# Side-chain replacements in a nanobody against a zinc ribbon protein

Our target was a zinc ribbon domain-containing protein from the TACK group.

Target sequence: MPTLYRMILPQRGDVYVKCGADILLNGLKTDLKAEARCPVCGGVTRFQVIQKRIEDLIPKDPMLHVVEFDMRPGHLGVECESTHIFDTKDCLTKWLSTYAGKQGLVVSLPDYMSSLNKRLPRKVSPE

Starting nanobody, numbered sequentially rather than by an antibody scheme: EVQLVESGGGVVQPGGSLRLSCAASGFSISKYGMSWVRQAPGKGPEWVSWILFDGSLTFYADSVKGRFTISRDNSKNTLYLQMNSLRPEDTALYYCATDLLRLLGRFSSSQGTLVTVSS

Computed backbone of the complex, before any changes:
């Protein structure tokens, strides 16, 4: 069953993932195109991940609510049913006002992508 | 350059009140959800409260609901925590953080503001 979150991979076609954070986690491994649907209004956020950066983001200011949990050193768990991409601030606010789960973090897609680049298994400069 | 500086801690009797401030410099807090986190001696960090970037929504840990109020004044680049009906178990070093800092496993600089509720 298709989810709200679709990746388009070169030479592999469409792949659906459980939540928006999974798109960005996959973007650490490969360039991709992505579509994310807002759970409130159905509006679509489109973007690419190119060289671990968010590119061509439409609309310009989508927000991510993300709930993370620790699994193992160097691994990141995400509570997918609580993690969504919202195309507008109003949709985020509306969703949060009725949300009964564990409070997560609200960040932009570029900021979250940047944080993943810094936190997940990559050599930190020894200097 | 980028700093979050906490203040307003002190020693109070049980049932007392304190108001904490978190002043930001080098960046604008208006883009971020923000949190208060506390750490009691010998324990790990405990999330206390969160507020959306425009102040329109707030969330609290069950242990502080009804007693603590988080607020922000983006024009002053400052986050606040009003603490009422304080209990000995509220004794801790209190820190503020943006949501981005929390993702990075960081909260403010190493300073924090100490709250001691005497038993």
């Amino acid at each position: 069953m298709p989810t709200l979150y679709r990746m388009i991979l070169p030479q592999r076609g469409d792949v659906y993932v459980k939540c928006g954070a999974d798109i960005l986690l996959n973007g650490l491994k490969t360039d991709l195109k992505a579509e994310a649907r807002c759970p409130v209004c159905g509006g679509v956020t489109r973007f690419q991940v190119i060289q671990k950066r968010i590119e061509d983001l439409i609309p310009k200011d989508p927000m991510l609510h993300v709930v993370e949990f620790d699994m193992r050193p160097g691994h990141l768990g995400v509570e997918c049913e609580s993690t969504h991409i919202f195309d507008t601030k109003d949709c985020l606010t509306k969703w949060l006002s009725t949300y009964a789960g564990k409070q997560g973090l609200v960040v932009s897609l570029p900021d979250y992508m940047s944080s993943l680049n810094k936190r997940l298994p990559r050599k930190v400069s020894p200097e | 350059e980028v700093q979050l500086v906490e203040s307003g801690g002190g020693v109070v009797q049980p049932g007392g009140s304190l108001r904490l401030s978190c002043a930001a410099s080098g960046f604008s807090i208006s883009k971020y959800g923000m949190s208060w986190v506390r750490q009691a001696p010998g324990k790990g960090p405990e999330w206390v409260s969160w507020i959306l970037f425009d102040g329109s929504l707030t969330f609290y840990a069950d242990s502080v609901k009804g007693r603590f109020t988080i607020s922000r004044d983006n024009s002053k680049n400052t986050l606040y925590l009003q603490m009422n009906s304080l209990r000995p178990e509220d004794t801790a070093l209190y820190y503020c953080a943006t949501d981005l800092l929390r993702l990075l496993g960081r909260f403010s600089s190493s300073q924090g503001t100490l709250v001691t509720v005497s038993s």

All structures and binding effects here were computed, not measured, and may be mistaken.

## 1. Leu104Tyr

We began at the nanobody's Leu104, which lay against Ser115, Lys118 and Arg119 on a target helix. With tyrosine there, the modelled interaction got stronger, and this mutant became the incumbent, our best design so far. The ring touched target Ser115 and Lys118, while binder Leu52 picked up target Thr93. A broad aromatic face may have covered the helix better.

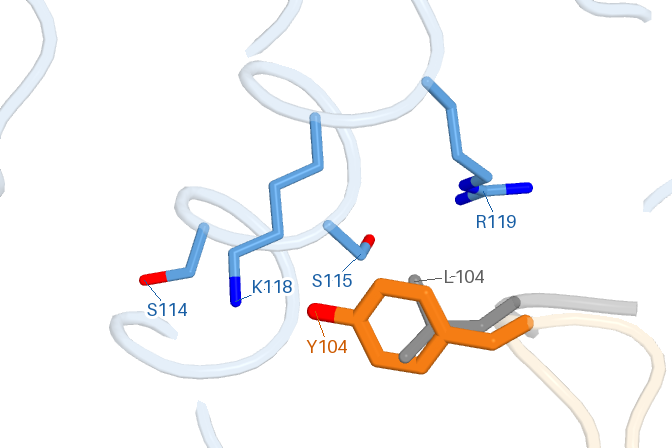
Leu104Tyr, with the old side chain in gray, the new one in orange, and target Ser114, Ser115, Lys118 and Arg119 in blue. In every panel, a dashed line is a polar contact in that particular model; the text follows the consensus of the predictions, so the two can differ.

## 2. Arg102Thr

Next came threonine in place of binder Arg102, which rested on Leu105 in a target strand. Computed binding went down. Threonine still reached Leu105, and binder Asp54 gained a salt bridge to target Lys89, but contacts with target Leu92, Thr93 and Ser97 were lost. Perhaps the shorter side chain changed how the nanobody sat.

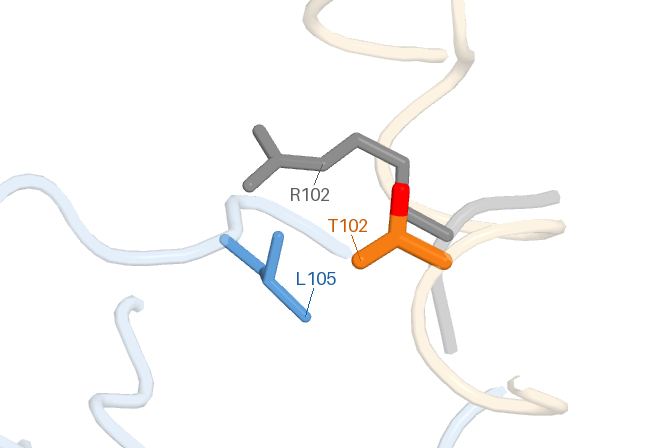
Arg102Thr beside target Leu105.

## 3. Leu100Phe

Binder Leu100 leaned on Asp111 in a target helix, and here it became phenylalanine. The modelled interaction weakened. The ring kept that contact, with a mixture of gains and a loss elsewhere, so the contacts offered no clear explanation.

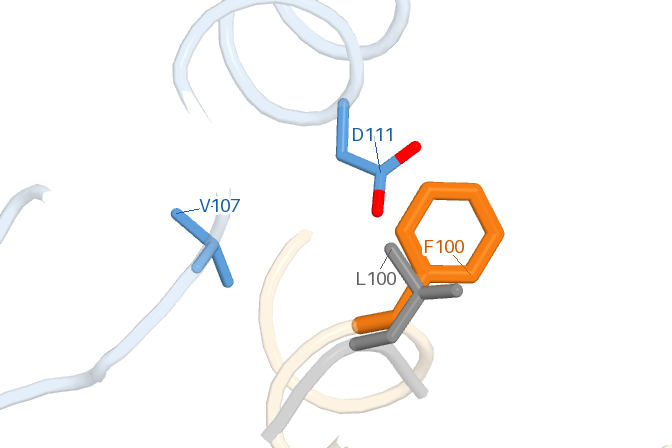
Leu100Phe near target Val107 and Asp111.

## 4. Ser56Asp

This mutant put aspartate at binder Ser56, which only grazed target Thr93. Computed binding was essentially unchanged, and the incumbent stayed. Binder Asp56 and Asp54 both formed salt bridges with target Lys89, but binder Leu52 and Phe53 lost some packing. The gains and losses may have cancelled.

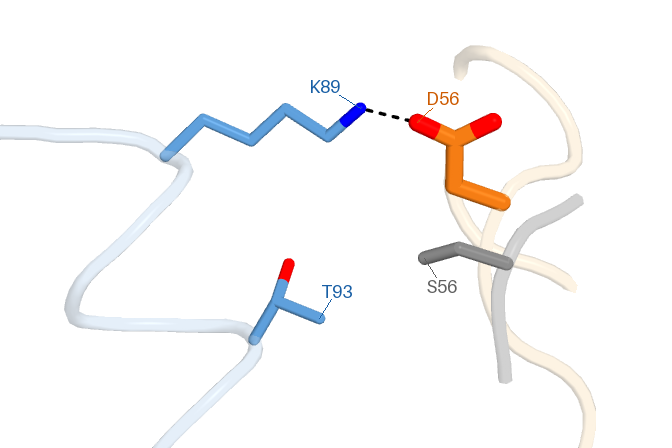
Ser56Asp with target Lys89 and Thr93.

## 5. Asp99Lys

Binder Asp99 touched target Leu105 and hydrogen-bonded to the backbone of Val106. When lysine reversed its charge, computed binding fell sharply. No reliable bound arrangement emerged. A carboxylate can accept a hydrogen bond from a backbone NH and lysine's amine cannot, which probably mattered.

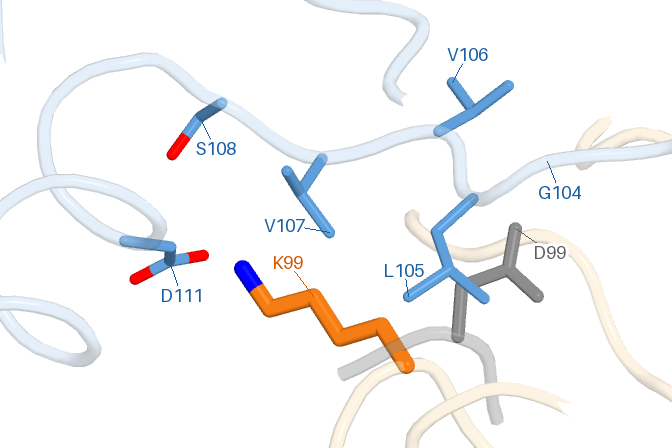
Asp99Lys laid onto the earlier design's pose, near target Leu105, Val106 and Asp111.

## 6. Leu100Arg

What about arginine for binder Leu100, next to the target's negatively charged Asp111? The modelled interaction became much weaker, and the nanobody could not be placed with confidence. Together with the phenylalanine result, this suggested that leucine's size and shape mattered more than a possible charge pair.

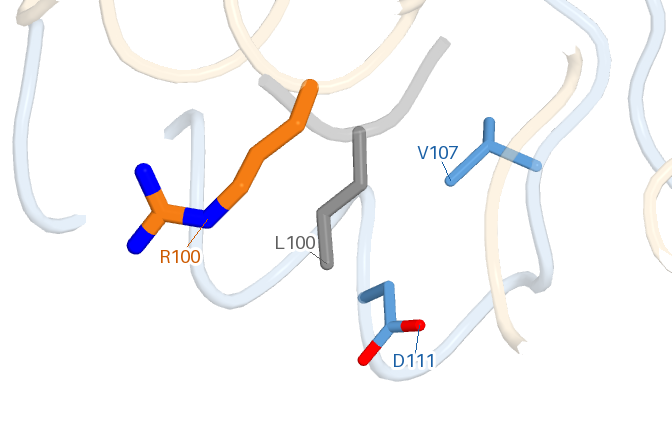
Leu100Arg alongside target Val107 and Asp111.

## 7. Tyr104Ser

The incumbent's Tyr104, lying over target Ser115 and Lys118, was shortened to serine. Computed binding dropped. Serine made no lasting contact with the target, and its neighbor Leu103 lost touch with target Ser115. Apparently a hydroxyl without the ring could not span the gap.

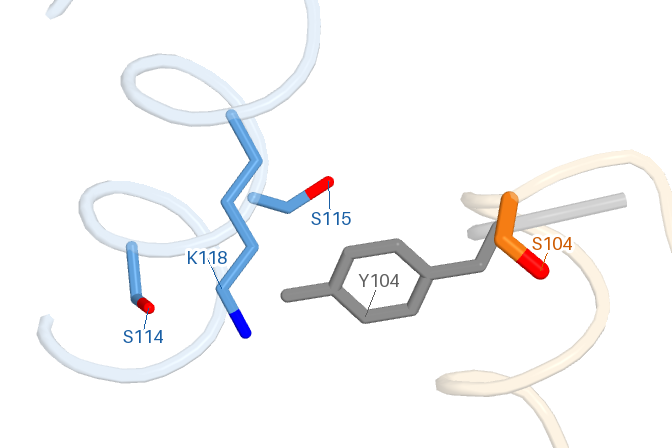
Tyr104Ser facing target Ser114, Ser115 and Lys118.

## 8. Asp99Val

We returned to binder Asp99, against target Leu105 and the Val106 backbone, this time with valine. The result was a far weaker modelled interaction, with no dependable picture of the complex. Valine is uncharged, so the missing hydrogen-bond acceptor looked like the problem it shared with lysine.

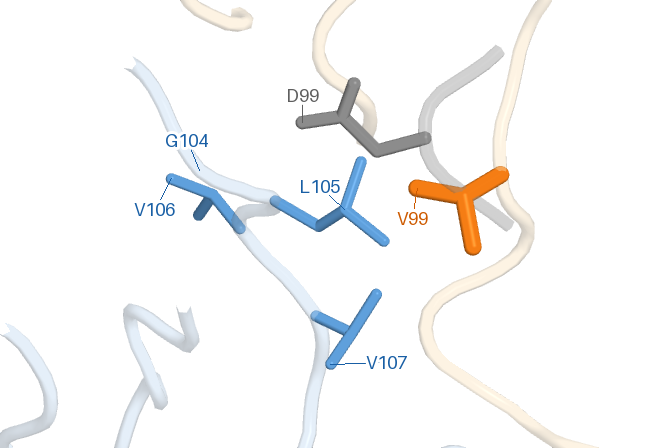
Asp99Val overlaid on the earlier design's pose, with target Gly104 through Val107.

## 9. Leu57Val

Binder Leu57, which contacted target Thr93, Leu96 and Ser97, was trimmed to valine. Computed binding went up, and this mutant, still carrying Tyr104, became the incumbent. Valine touched only Leu96 on that target helix, and binder Leu52 lost target Thr93. The contacts alone did not explain the gain, though a compact side chain may have fitted more easily.

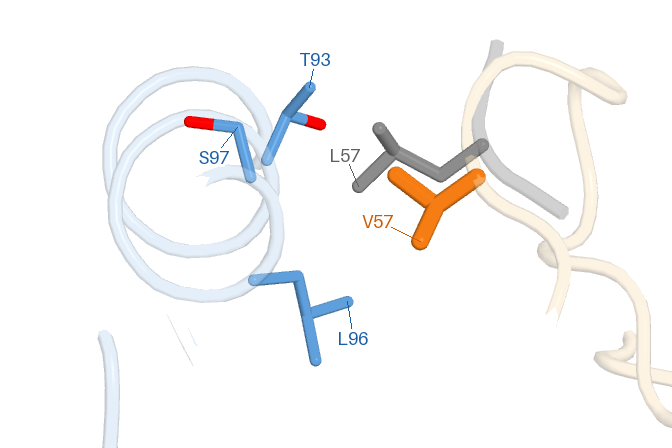
Leu57Val against target Thr93, Leu96 and Ser97.

## 10. Leu103Tyr

Binder Leu103 nestled among target Leu105, Val107, Tyr112 and Ser115, with a backbone hydrogen bond to target Arg119. Replacing it with tyrosine sent computed binding steeply down. The prediction settled on no convincing pose, plausibly because the longer, polar-tipped ring did not fit this largely hydrophobic pocket between strand and helix.

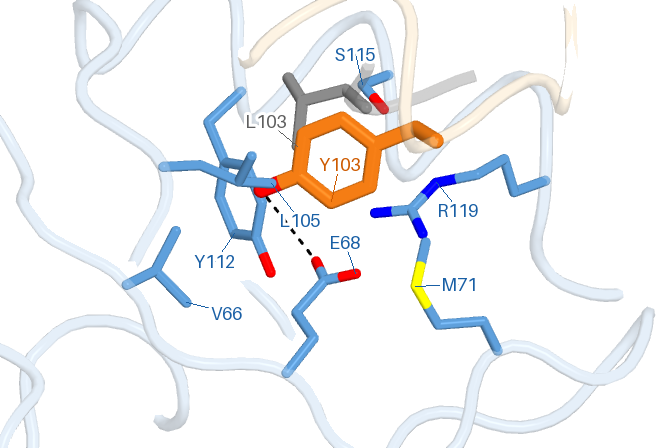
Leu103Tyr among target Glu68, Leu105, Tyr112, Ser115 and Arg119.

## 11. Leu103Val

Valine then took the place of the same binder leucine, in the pocket lined by target Leu105, Val107, Tyr112 and Ser115. The modelled interaction weakened greatly. Valine kept those partners, but the backbone hydrogen bond to target Arg119 disappeared. Leucine seemed to have just the length to fill the pocket while holding its backbone in position.

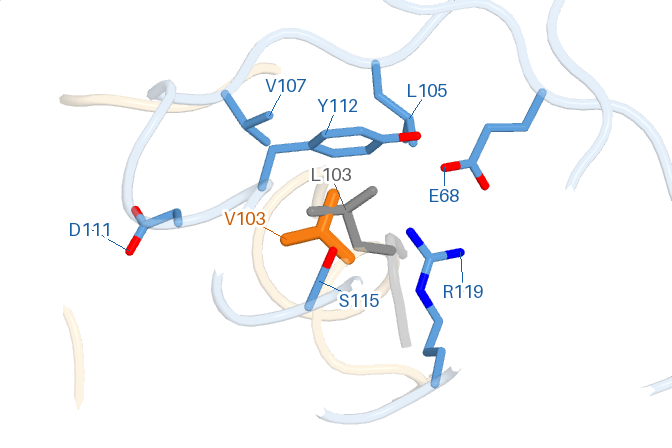
Leu103Val surrounded by target Leu105, Val107, Tyr112, Ser115 and Arg119.

## 12. Arg102Pro

In this incumbent, Arg102 both touched target Leu105 and hydrogen-bonded to target Gln103. With proline instead, computed binding plunged, leaving the nanobody's placement uncertain. Proline, like threonine, lacks arginine's reach, and its rigid ring may also have distorted the binding loop.

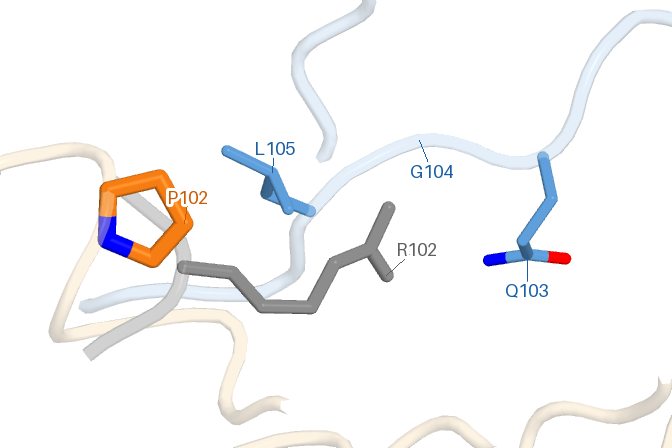
Arg102Pro next to target Gln103, Gly104 and Leu105.

## 13. Val57Trp

Binder Val57, resting on target Leu96, was exchanged for tryptophan. This made the modelled interaction much weaker, even though tryptophan touched both Leu96 and Ser97. Valine, leucine and tryptophan thus fared progressively worse with size, suggesting limited room here.

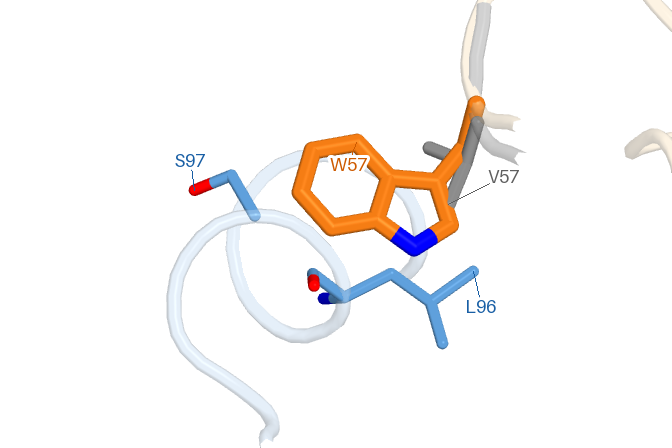
Val57Trp beside target Leu96 and Ser97.

## 14. Tyr104Leu

By now binder Tyr104 contacted target Ser115, Lys118 and Arg119, and this replacement restored the original leucine. Computed binding declined. Leucine held on to Ser115 alone, supporting the idea that the ring's coverage of the helix still helped with Val57 present.

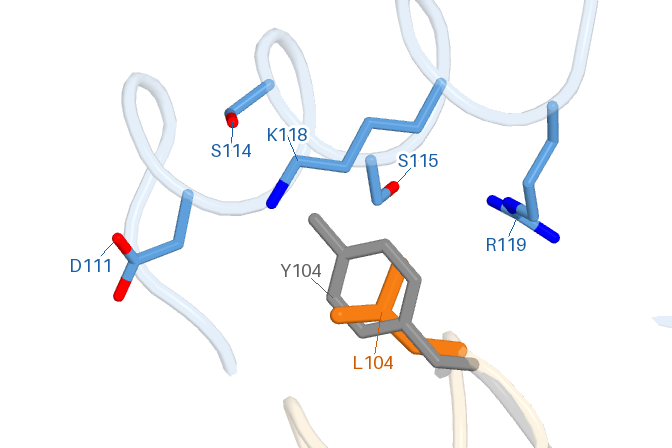
Tyr104Leu along target Ser115, Lys118 and Arg119.

## 15. Tyr104Ala

Alanine came next at binder Tyr104, over the same target Ser115, Lys118 and Arg119. The modelled interaction lost strength. The methyl group merely brushed Arg119 and, like serine, was probably too short to lie along the helix.

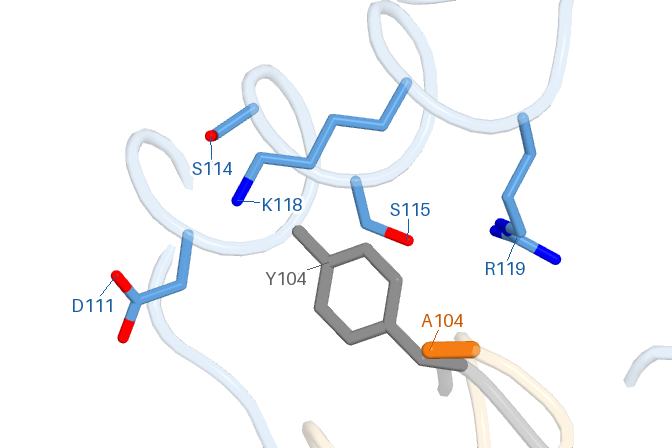
Tyr104Ala opposite target Ser115, Lys118 and Arg119.

## 16. Asp99Lys

Lysine was tried in the Val57 incumbent, where Asp99 still met target Leu105 and the Val106 backbone. Computed binding went down a long way, again without a trustworthy pose. The replacement at position 57 had apparently not eased the reliance on aspartate.

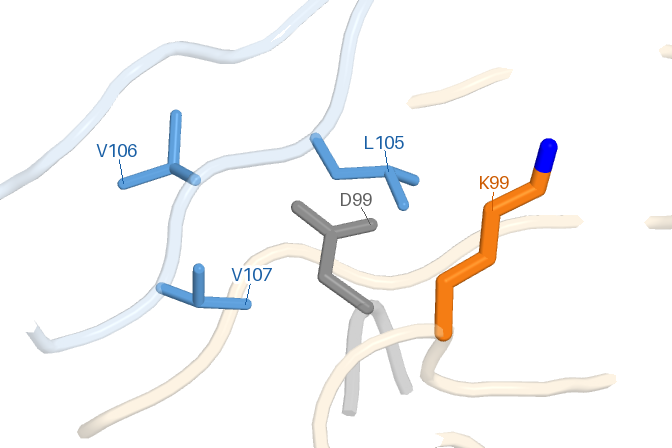
Asp99Lys superimposed on the earlier design's pose, by target Leu105, Val106 and Val107.

## 17. Asp99Trp

This mutant placed tryptophan at binder Asp99, against that same target strand at Leu105 and Val106. The modelled interaction got far weaker, and no well-defined complex was predicted. Tryptophan presumably could not stand in for the carboxylate either, and its bulk may have added crowding.

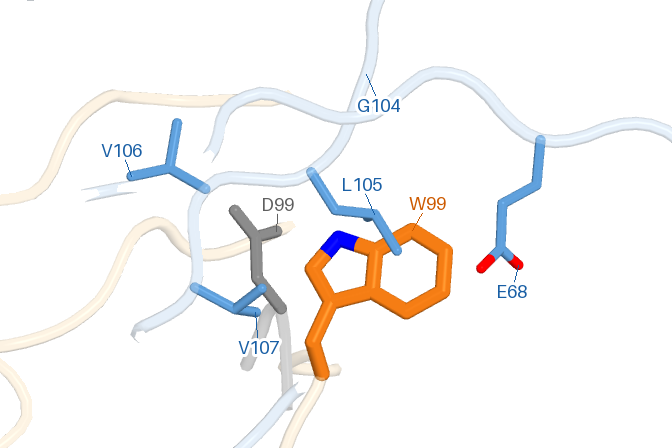
Asp99Trp laid onto the earlier design's pose, with target Glu68 and Gly104 through Val107.

## What the predictions favored

The best design overall was Leu57Val/Leu104Tyr. Its computed binding was far stronger than the starting nanobody's, although its interface was predicted with only moderate confidence.

Final sequence: EVQLVESGGGVVQPGGSLRLSCAASGFSISKYGMSWVRQAPGKGPEWVSWILFDGSVTFYADSVKGRFTISRDNSKNTLYLQMNSLRPEDTALYYCATDLLRLYGRFSSSQGTLVTVSS

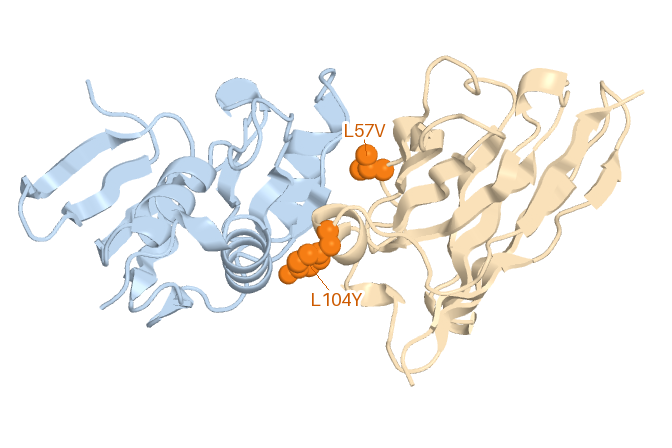
The whole final complex, with the target in pale blue, the binder in pale orange, and the Leu57Val/Leu104Tyr side chains as orange spheres.

So what did this target want? Above all, the predictions favored a binder loop closely matched to its strand and the adjoining helix. That meant aspartate at binder position 99, hydrogen-bonding to the target's Val106 backbone, and leucine at 103, filling the hydrophobic pocket. Around them, the preferred binder residues were leucine at 100, a long arginine at 102, and a broad tyrosine at 104.

At the other patch, the predictions favored a compact valine at binder position 57, against target Leu96. The binder's Trp47, Trp50, Leu52, Phe53 and Phe59 supplied further packing, but were never varied.

The changes to avoid, on these predictions, were removing the carboxylate at 99, resizing 103, adding bulk at 57 or 100, and shortening 102 or 104. An extra salt bridge from position 56 brought no computed gain, and fit appeared to matter more than simply touching more of the target.